# Substitutions in an antibody Fv against a MoaD/ThiS family protein

The target, a MoaD/ThiS family protein from unclassified Spirochaetota: MRREINITIKYYSGIARELGLEGYDSAKGVVLTVRAGTRLRTVLRRAGLRRLARYSYFRGGERISAWRVLKDRDEVSCLKPSGGG

The starting Fv, with VH and VL each numbered sequentially: VH: DVQLQESGPSLVKPSQTLSLTCSVTGDSIANKDWSWIRKFPGNRLEYMGYVDVDDETLYNPSLKSRISITRDTSKNQYYLDLNSVTTEDTATYYCANAPLEYWGQGTLVTVSA VL: DIVLTQSPATLSVTPGNSVSLSCRASQSVSDDLHWYQQKSHESPRLLIKYASSRESGIPSRFRGRGRGTRFRLSINSVETEDFGMYFCQQLLQEPFTFGGGTKLEIK

Predicted structure:
């Protein structure tokens, strides 16, 4: 059986509203249970995000790409960057 | 067992369009993202771009006006078109998944008059 | 563009000795730096992902380390099947870029 992990996605720059997330609490983010080995881009696409290269993603204060494999207890921030992408 | 195989012409004349096919077996292309990469004489590698599960593309800006990557999920194939080639486009072309875990065998394309 | 500079360009080594290959990035790529091997007449093969994680099936004599702008690939006790080209690549920022490669050859 594949192990499951818990992650948190925090949306900034109005992205949660654009995704239509009802009851979104920016202090908590969206908490998800996913299979171990899931990439960030899979989670974001399931949430309805498109053109993933035009966003910036951060984990623990470091920039990461959407290709990143998620780890248990990851908290990822998703923003629209100022300046091109 | 995912396998990728490039196919297309080995010789293309300058100003023509270079068109390659990547045939994928062992998995459906509909659920993954797929890349093209090339290796120039002298061992320089260039990431050319990808097409994703939603048919969105990302291209290397150095190629943006000349490159097109498309797919046909019914044939389990994806394609590279590179317009207006010159001798500087002579390279070995590889297909691969993104993020480059599985590579095809590569096909040498020579651009010569 | 993020430029990846590999050194040395060529490394001559007797089998059984150990080597270290360098990759430097023009700006931080965090740990989003990956290593590939390409032997003559073969396709590139992924060795190390995310600076230090060996891909399945890669021998333990291959070890990657680094973060930010400085990365190394070590090969302990080089074997004859290890000769070929080694490339680093970043996947943090588009356009994705490769280093110029290090050729590992028999001394």
């Amino acid at each position: 059986m594949r192990r499951e992990i818990n992650i948190t996605i925090k949306y900034y720059s109005g992205i949660a509203r654009e995704l239509g997330l009802e009851g979104y609490d920016s202090a908590k983010g969206v908490v998800l249970t996913v299979r171990a080995g899931t990439r960030l881009r899979t989670v974001l696409r399931r949430a309805g995000l498109r053109r993933l290269a035009r966003y910036s993603y951060f984990r623990g204060g470091e920039r990461i790409s959407a290709w990143r494999v998620l780890k248990d207890r990851d908290e990822v921030s998703c923003l629209k960057p100022s300046g091109g992408g | 067992d995912v396998q990728l195989q490039e196919s297309g012409p080995s010789l293309v004349k300058p100003s023509q369009t270079l068109s390659l096919t990547c045939s994928v077996t062992g998995d459906s292309i509909a659920n993954k993202d797929w890349s093209w990469i090339r290796k120039f004489p002298g061992n320089r590698l260039e990431y050319m771009g990808y097409v994703d599960v939603d048919d969105e593309t990302l291209y290397n800006p150095s190629l943006k006006s000349r490159i097109s990557i498309t797919r046909d999920t019914s044939k389990n194939q994806y394609y590279l078109d590179l317009n207006s080639v010159t001798t500087e486009d002579t390279a070995t072309y590889y297909c691969a998944n993104a993020p480059l875990e599985y590579w095809g065998q590569g096909t040498l394309v020579t651009v010569s008059a | 563009d993020i430029v990846l500079t590999q050194s040395p360009a060529t490394l001559s080594v007797t089998p059984g000795n150990s080597v270290s290959l360098s990759c430097r990035a023009s700006q931080s790529v965090s740990d989003d730096l990956h290593w590939y091997q390409q032997k003559s007449h073969e396709s590139p093969r992924l060795l190390i992902k995310y600076a230090s994680s060996r891909e399945s099936g890669i021998p333990s004599r291959f070890r990657g380390r680094g973060r930010g702008t400085r990365f190394r690939l070590s090969i302990n006790s080089v074997e004859t099947e290890d000769f070929g080209m080694y490339f680093c690549q970043q996947l943090l920022q588009e356009p994705f870029t490769f280093g110029g490669g290090t050729k590992l050859e028999i001394k």

All structures and outcomes here are computed predictions, and none was checked by experiment.

## Design 1

VH D54Y and E56D altered CDR-H2, where D54 formed a salt bridge with target R50 and E56 hydrogen-bonded to the backbone of target R51. The design ranked level with the parent sequence, which was kept. Y54 lay against target R45 and R50, hydrogen-bonding to the latter, while the shorter D56 only touched R51. The ring's contacts may have offset the lost bonds.

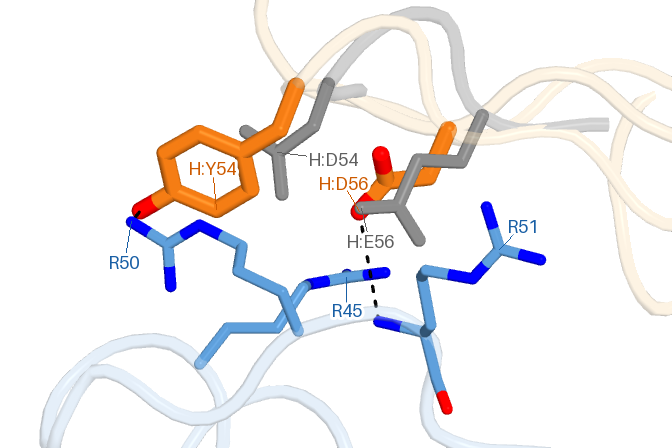
VH D54Y and E56D beside target R45, R50 and R51, with old side chains gray, new ones orange and target residues blue. Each close-up shows one of several predicted models, with close polar atoms joined by dashes; some don't hold up in repeat predictions, and the text doesn't count them.

## Design 2

VH L58F (CDR-H2) and VL E94Q (CDR-L3) replaced residues that grazed target A53. The score was essentially unchanged, so neither was adopted. F58 found no stable contact and Q94 stayed peripheral. Elsewhere, salt bridges to target R45 gave way to bonds with R51 and W67, possibly an even trade.

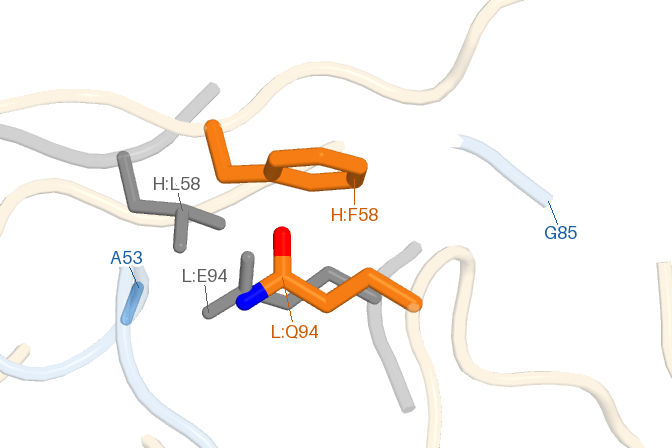
VL E94Q and VH L58F near target A53 and G85.

## Design 3

VH E101D (CDR-H3) shortened an acid paired with target R39. VL S30Y (CDR-L1) replaced a hydrogen bond donor to target E62, and VL Y50E (CDR-L2) a ring resting on target R68. Superior by the score, this became the parent sequence.

D101 kept its salt bridge, Y30 packed against target E62 and R63, and E50 added a salt bridge to R68 while still lying along it. The broader surface and extra charge pair plausibly both helped.

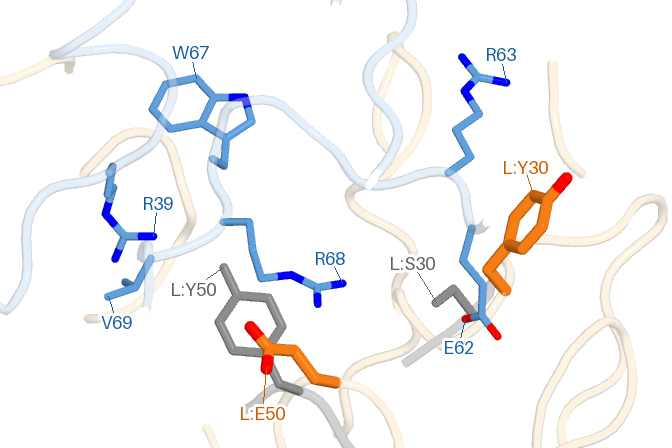
VL Y50E and S30Y with target E62, R63, W67 and R68.

## Design 4

VH D33F (CDR-H1) removed an acid that bridged target R41 and R45 and touched W67. VH E56K and VL E94D changed residues with only glancing contacts. The design ranked far lower and had no reliable binding pose. Losing the acid while adding a positive charge near target R50 and R51 probably suited this basic surface poorly.

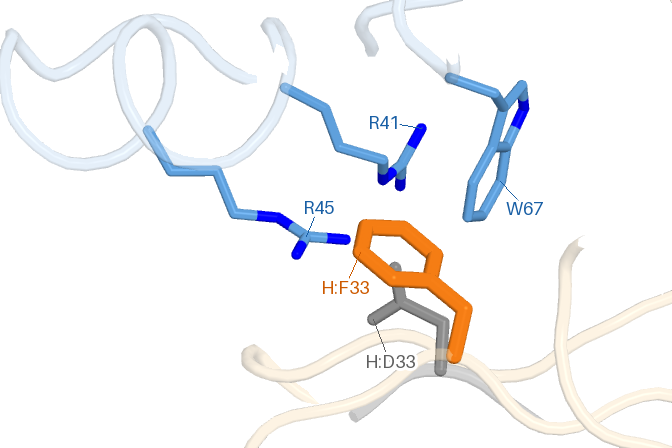
VH D33F, overlaid on the parent pose, with target R41, R45 and W67.

## Design 5

VH D52E lengthened a salt-bridge partner of target R45, VH A98Y enlarged a residue against target W67, and VL L92E put a charge where leucine met target R63 and I64. The result was far inferior by the score, and the Fv could not be placed with confidence. Crowding at W67 or charge beside I64 could explain this, but neither was tested alone.

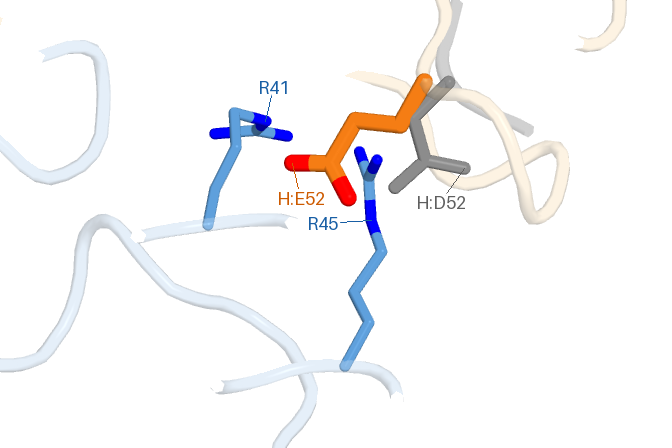
VH D52E, overlaid on the parent pose, with target R41 and R45.

## Design 6

VH D54E extended the acid paired with target R50, and VL Y30S removed the ring on target E62 and R63. This pair ranked lower than the parent sequence. E54 kept the salt bridge but packed less, and S30 hydrogen-bonded to E62 without reaching R63. Reduced packing at either site was a likely cost.

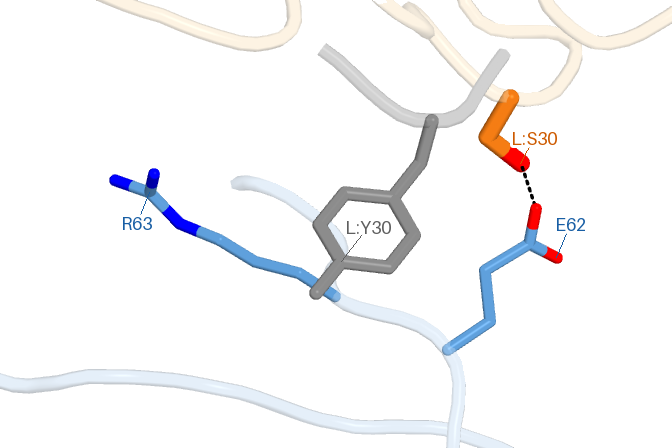
VL Y30S with target E62 and R63.

## Design 7

VH V53E and VL L92D swapped hydrophobic residues for acids, the first against target R45 and the second against target R63 and I64. The design ranked far lower, with no dependable pose. As in design 5, an acid at VL 92 accompanied a large drop, suggesting that I64 needed a nonpolar neighbor.

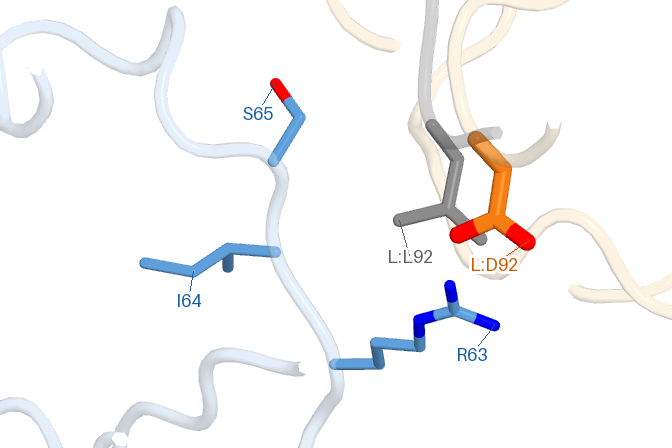
VL L92D, overlaid on the parent pose, with target R63, I64 and S65.

## Design 8

VH E56D, VH D101E and VL E94D changed the lengths of acids. D101 was paired with target R39, while E56 brushed target R50 and R51, and E94 brushed A53 and W67. The design tied with the parent sequence, which stayed. E101 still reached R39 and the others remained marginal, so length apparently mattered little here.

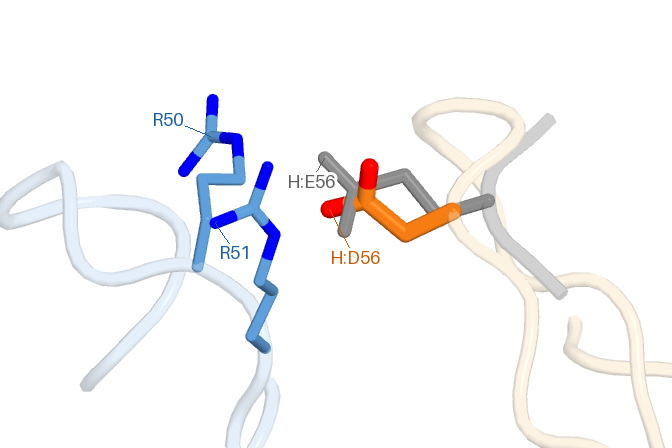
VH E56D with target R50 and R51.

## Design 9

VH P99L replaced the CDR-H3 proline against target R39 and W67, and VL Y30H shrank the ring on target E62 and R63. The pair was inferior by the score.

L99 kept the proline's partners, but H30 left its patch and only skimmed target R68. The pose shifted, gaining hydrogen bonds but losing salt bridges from VH D52, VH D101 and VL D31. Proline may have held the loop in shape, or tyrosine may have anchored VL.

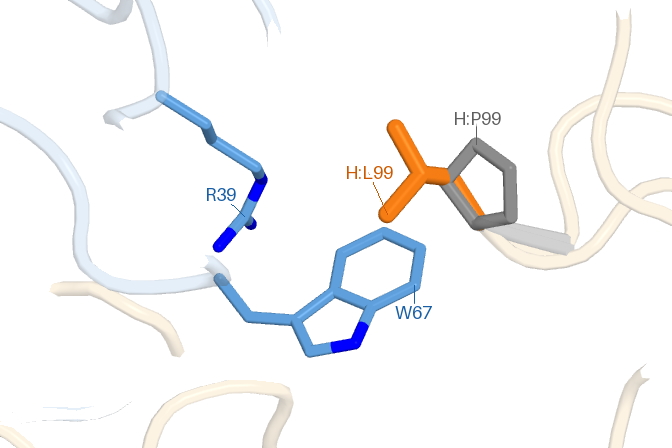
VH P99L with target R39 and W67, the old binder overlaid on the new pose.

## Design 10

VH D52V and D54Q neutralized the acids paired with target R45 and R50. The design ranked lower. V52 still touched R45 but could not form a salt bridge, and Q54 made no lasting contact. Charge pairing was probably lost without enough packing to replace it.

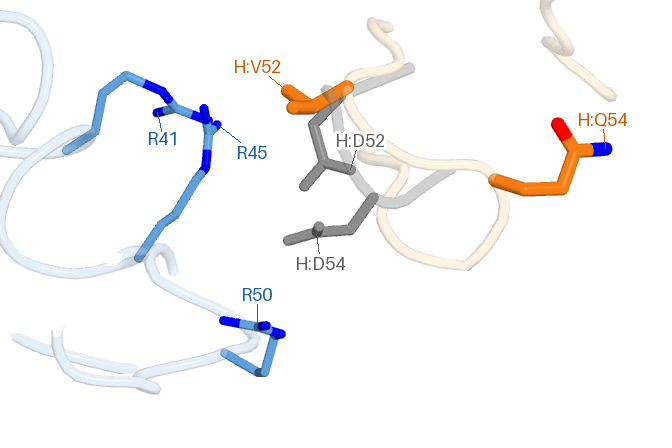
VH D52V and D54Q with target R41, R45 and R50.

## Design 11

VH D54N removed the charge facing target R50, and VL L91V changed a CDR-L3 residue whose backbone hydrogen-bonded to target S65. By the score this was far inferior, and no convincing pose emerged. Design 1 had tolerated an uncharged VH 54, so suspicion fell partly on valine, whose branching near the backbone might have distorted the loop.

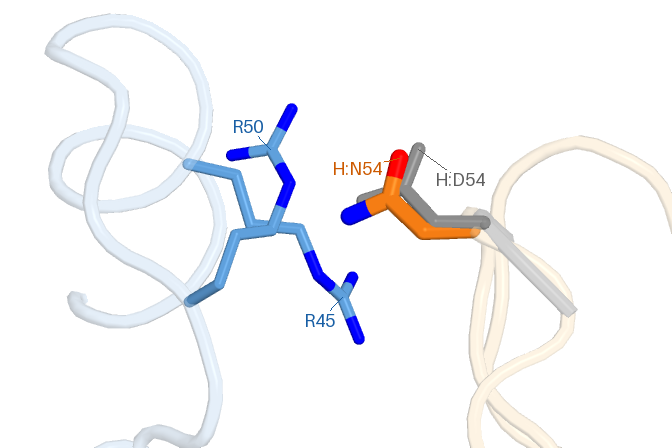
VH D54N, overlaid on the parent pose, with target R45 and R50.

## Design 12

VH L58Y and VL E94D changed residues on the fringe of target A53, and VH D101E lengthened the partner of target R39. The design ranked about the same and was set aside. Y58 had no consistent contact, while E101 kept its bridge. New salt bridges from VH E56 to target R50 and VL D32 to target R68 brought no clear gain.

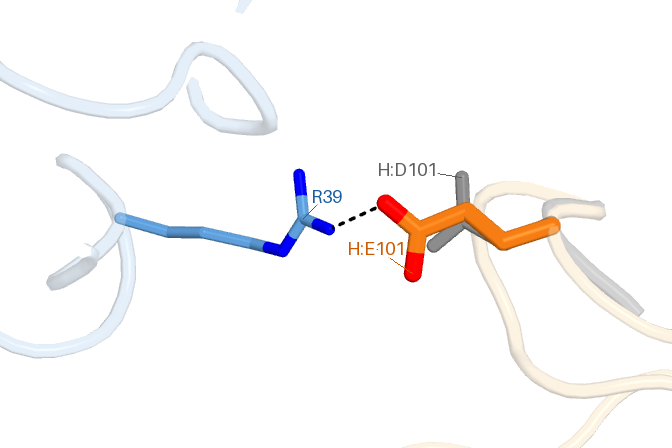
VH D101E with target R39.

## Design 13

VH L58Y, beside target A53, was combined with VL D32E, which lengthened a CDR-L1 acid hydrogen-bonded to target S65. The design ranked higher and became the parent sequence.

E32 packed against S65, hydrogen-bonded to its backbone and formed a salt bridge with target R68. Y58 hardly touched A53 and had brought no evident benefit in design 12, so glutamate's longer reach was the likelier cause.

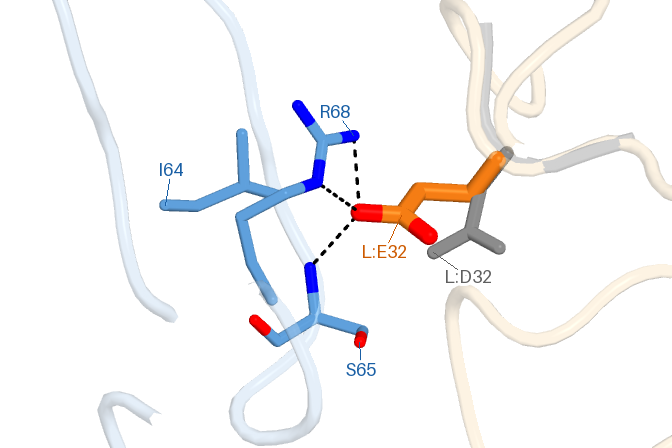
VL D32E with target I64, S65 and R68.

## Design 14

VH V53Q replaced a valine against target R45, and VH D54W replaced the acid paired with target R50. The pair proved superior by the score, and both were carried forward.

W54 spread across target T42, R45 and R46, whereas Q53 only grazed T42. VH E56 now bridged to R50, although VH D33 lost its bridge to R45. The broad indole probably suited the arginines' flat ends and nonpolar stems, but it was not tested without Q53.

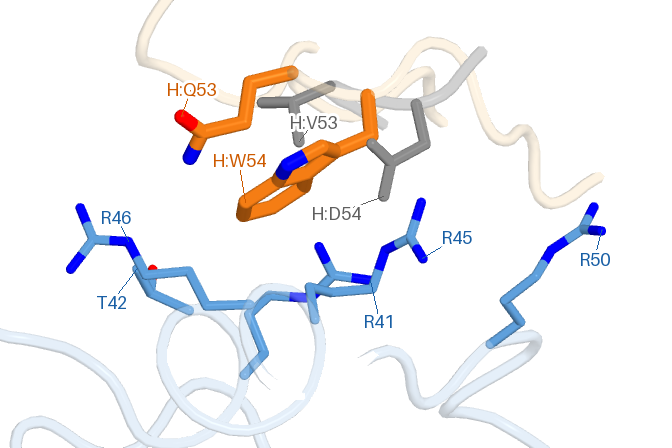
VH D54W and V53Q with target R41, T42, R45, R46 and R50.

## Design 15

VL L92Y and F96W enlarged CDR-L3 residues, one against target R63 and I64 and the other against target W67. The design ranked lower than the parent sequence. W96 stayed on W67, but Y92 lost I64, and VH E56 lost its hold on the backbone of target R51. The extra bulk may have disturbed a snug fit.

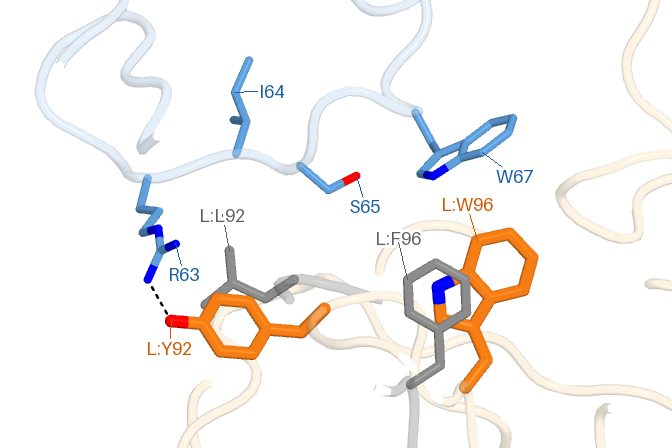
VL L92Y and F96W with target R63, I64, S65 and W67.

## What the predictions favor

Design 14 was the best overall, ranking far higher than the start with a confidently predicted interface. It carried VH V53Q, D54W, L58Y and E101D, and VL S30Y, D32E and Y50E.

Its sequence: VH: DVQLQESGPSLVKPSQTLSLTCSVTGDSIANKDWSWIRKFPGNRLEYMGYVDQWDETYYNPSLKSRISITRDTSKNQYYLDLNSVTTEDTATYYCANAPLDYWGQGTLVTVSA VL: DIVLTQSPATLSVTPGNSVSLSCRASQSVYDELHWYQQKSHESPRLLIKEASSRESGIPSRFRGRGRGTRFRLSINSVETEDFGMYFCQQLLQEPFTFGGGTKLEIK

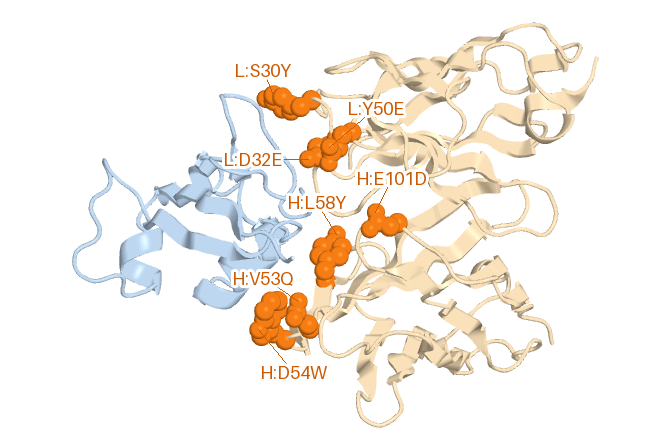
The final complex, with the target pale blue, the binder pale orange and substituted side chains as orange spheres.

The predictions favor acids facing this target's many arginines: VH D33 and D52 for R41 and R45, VH E56 for R50, either acid at VH 101 for R39, and VL D31, E32 and E50 for R68. Target E62 takes the opposite charge, from framework VL R67.

They also favor well-fitted packing. Target W67 sits among VH Y50, A98 and P99 and VL L91 and F96, while target I64 appears to prefer leucine at VL 92. Aromatic rings suit VL 30, over target E62 and R63, in the form of tyrosine, and VH 54, over the target's T42–R46 helix, in the form of tryptophan. VH 58 and VL 94 seem more permissive.

The changes to avoid, though all were seen in combinations, are removing the acids at VH 33 or 52, placing lysine at VH 56 or an acid at VL 92, replacing VL Y30 or L91, and adding bulk around target W67.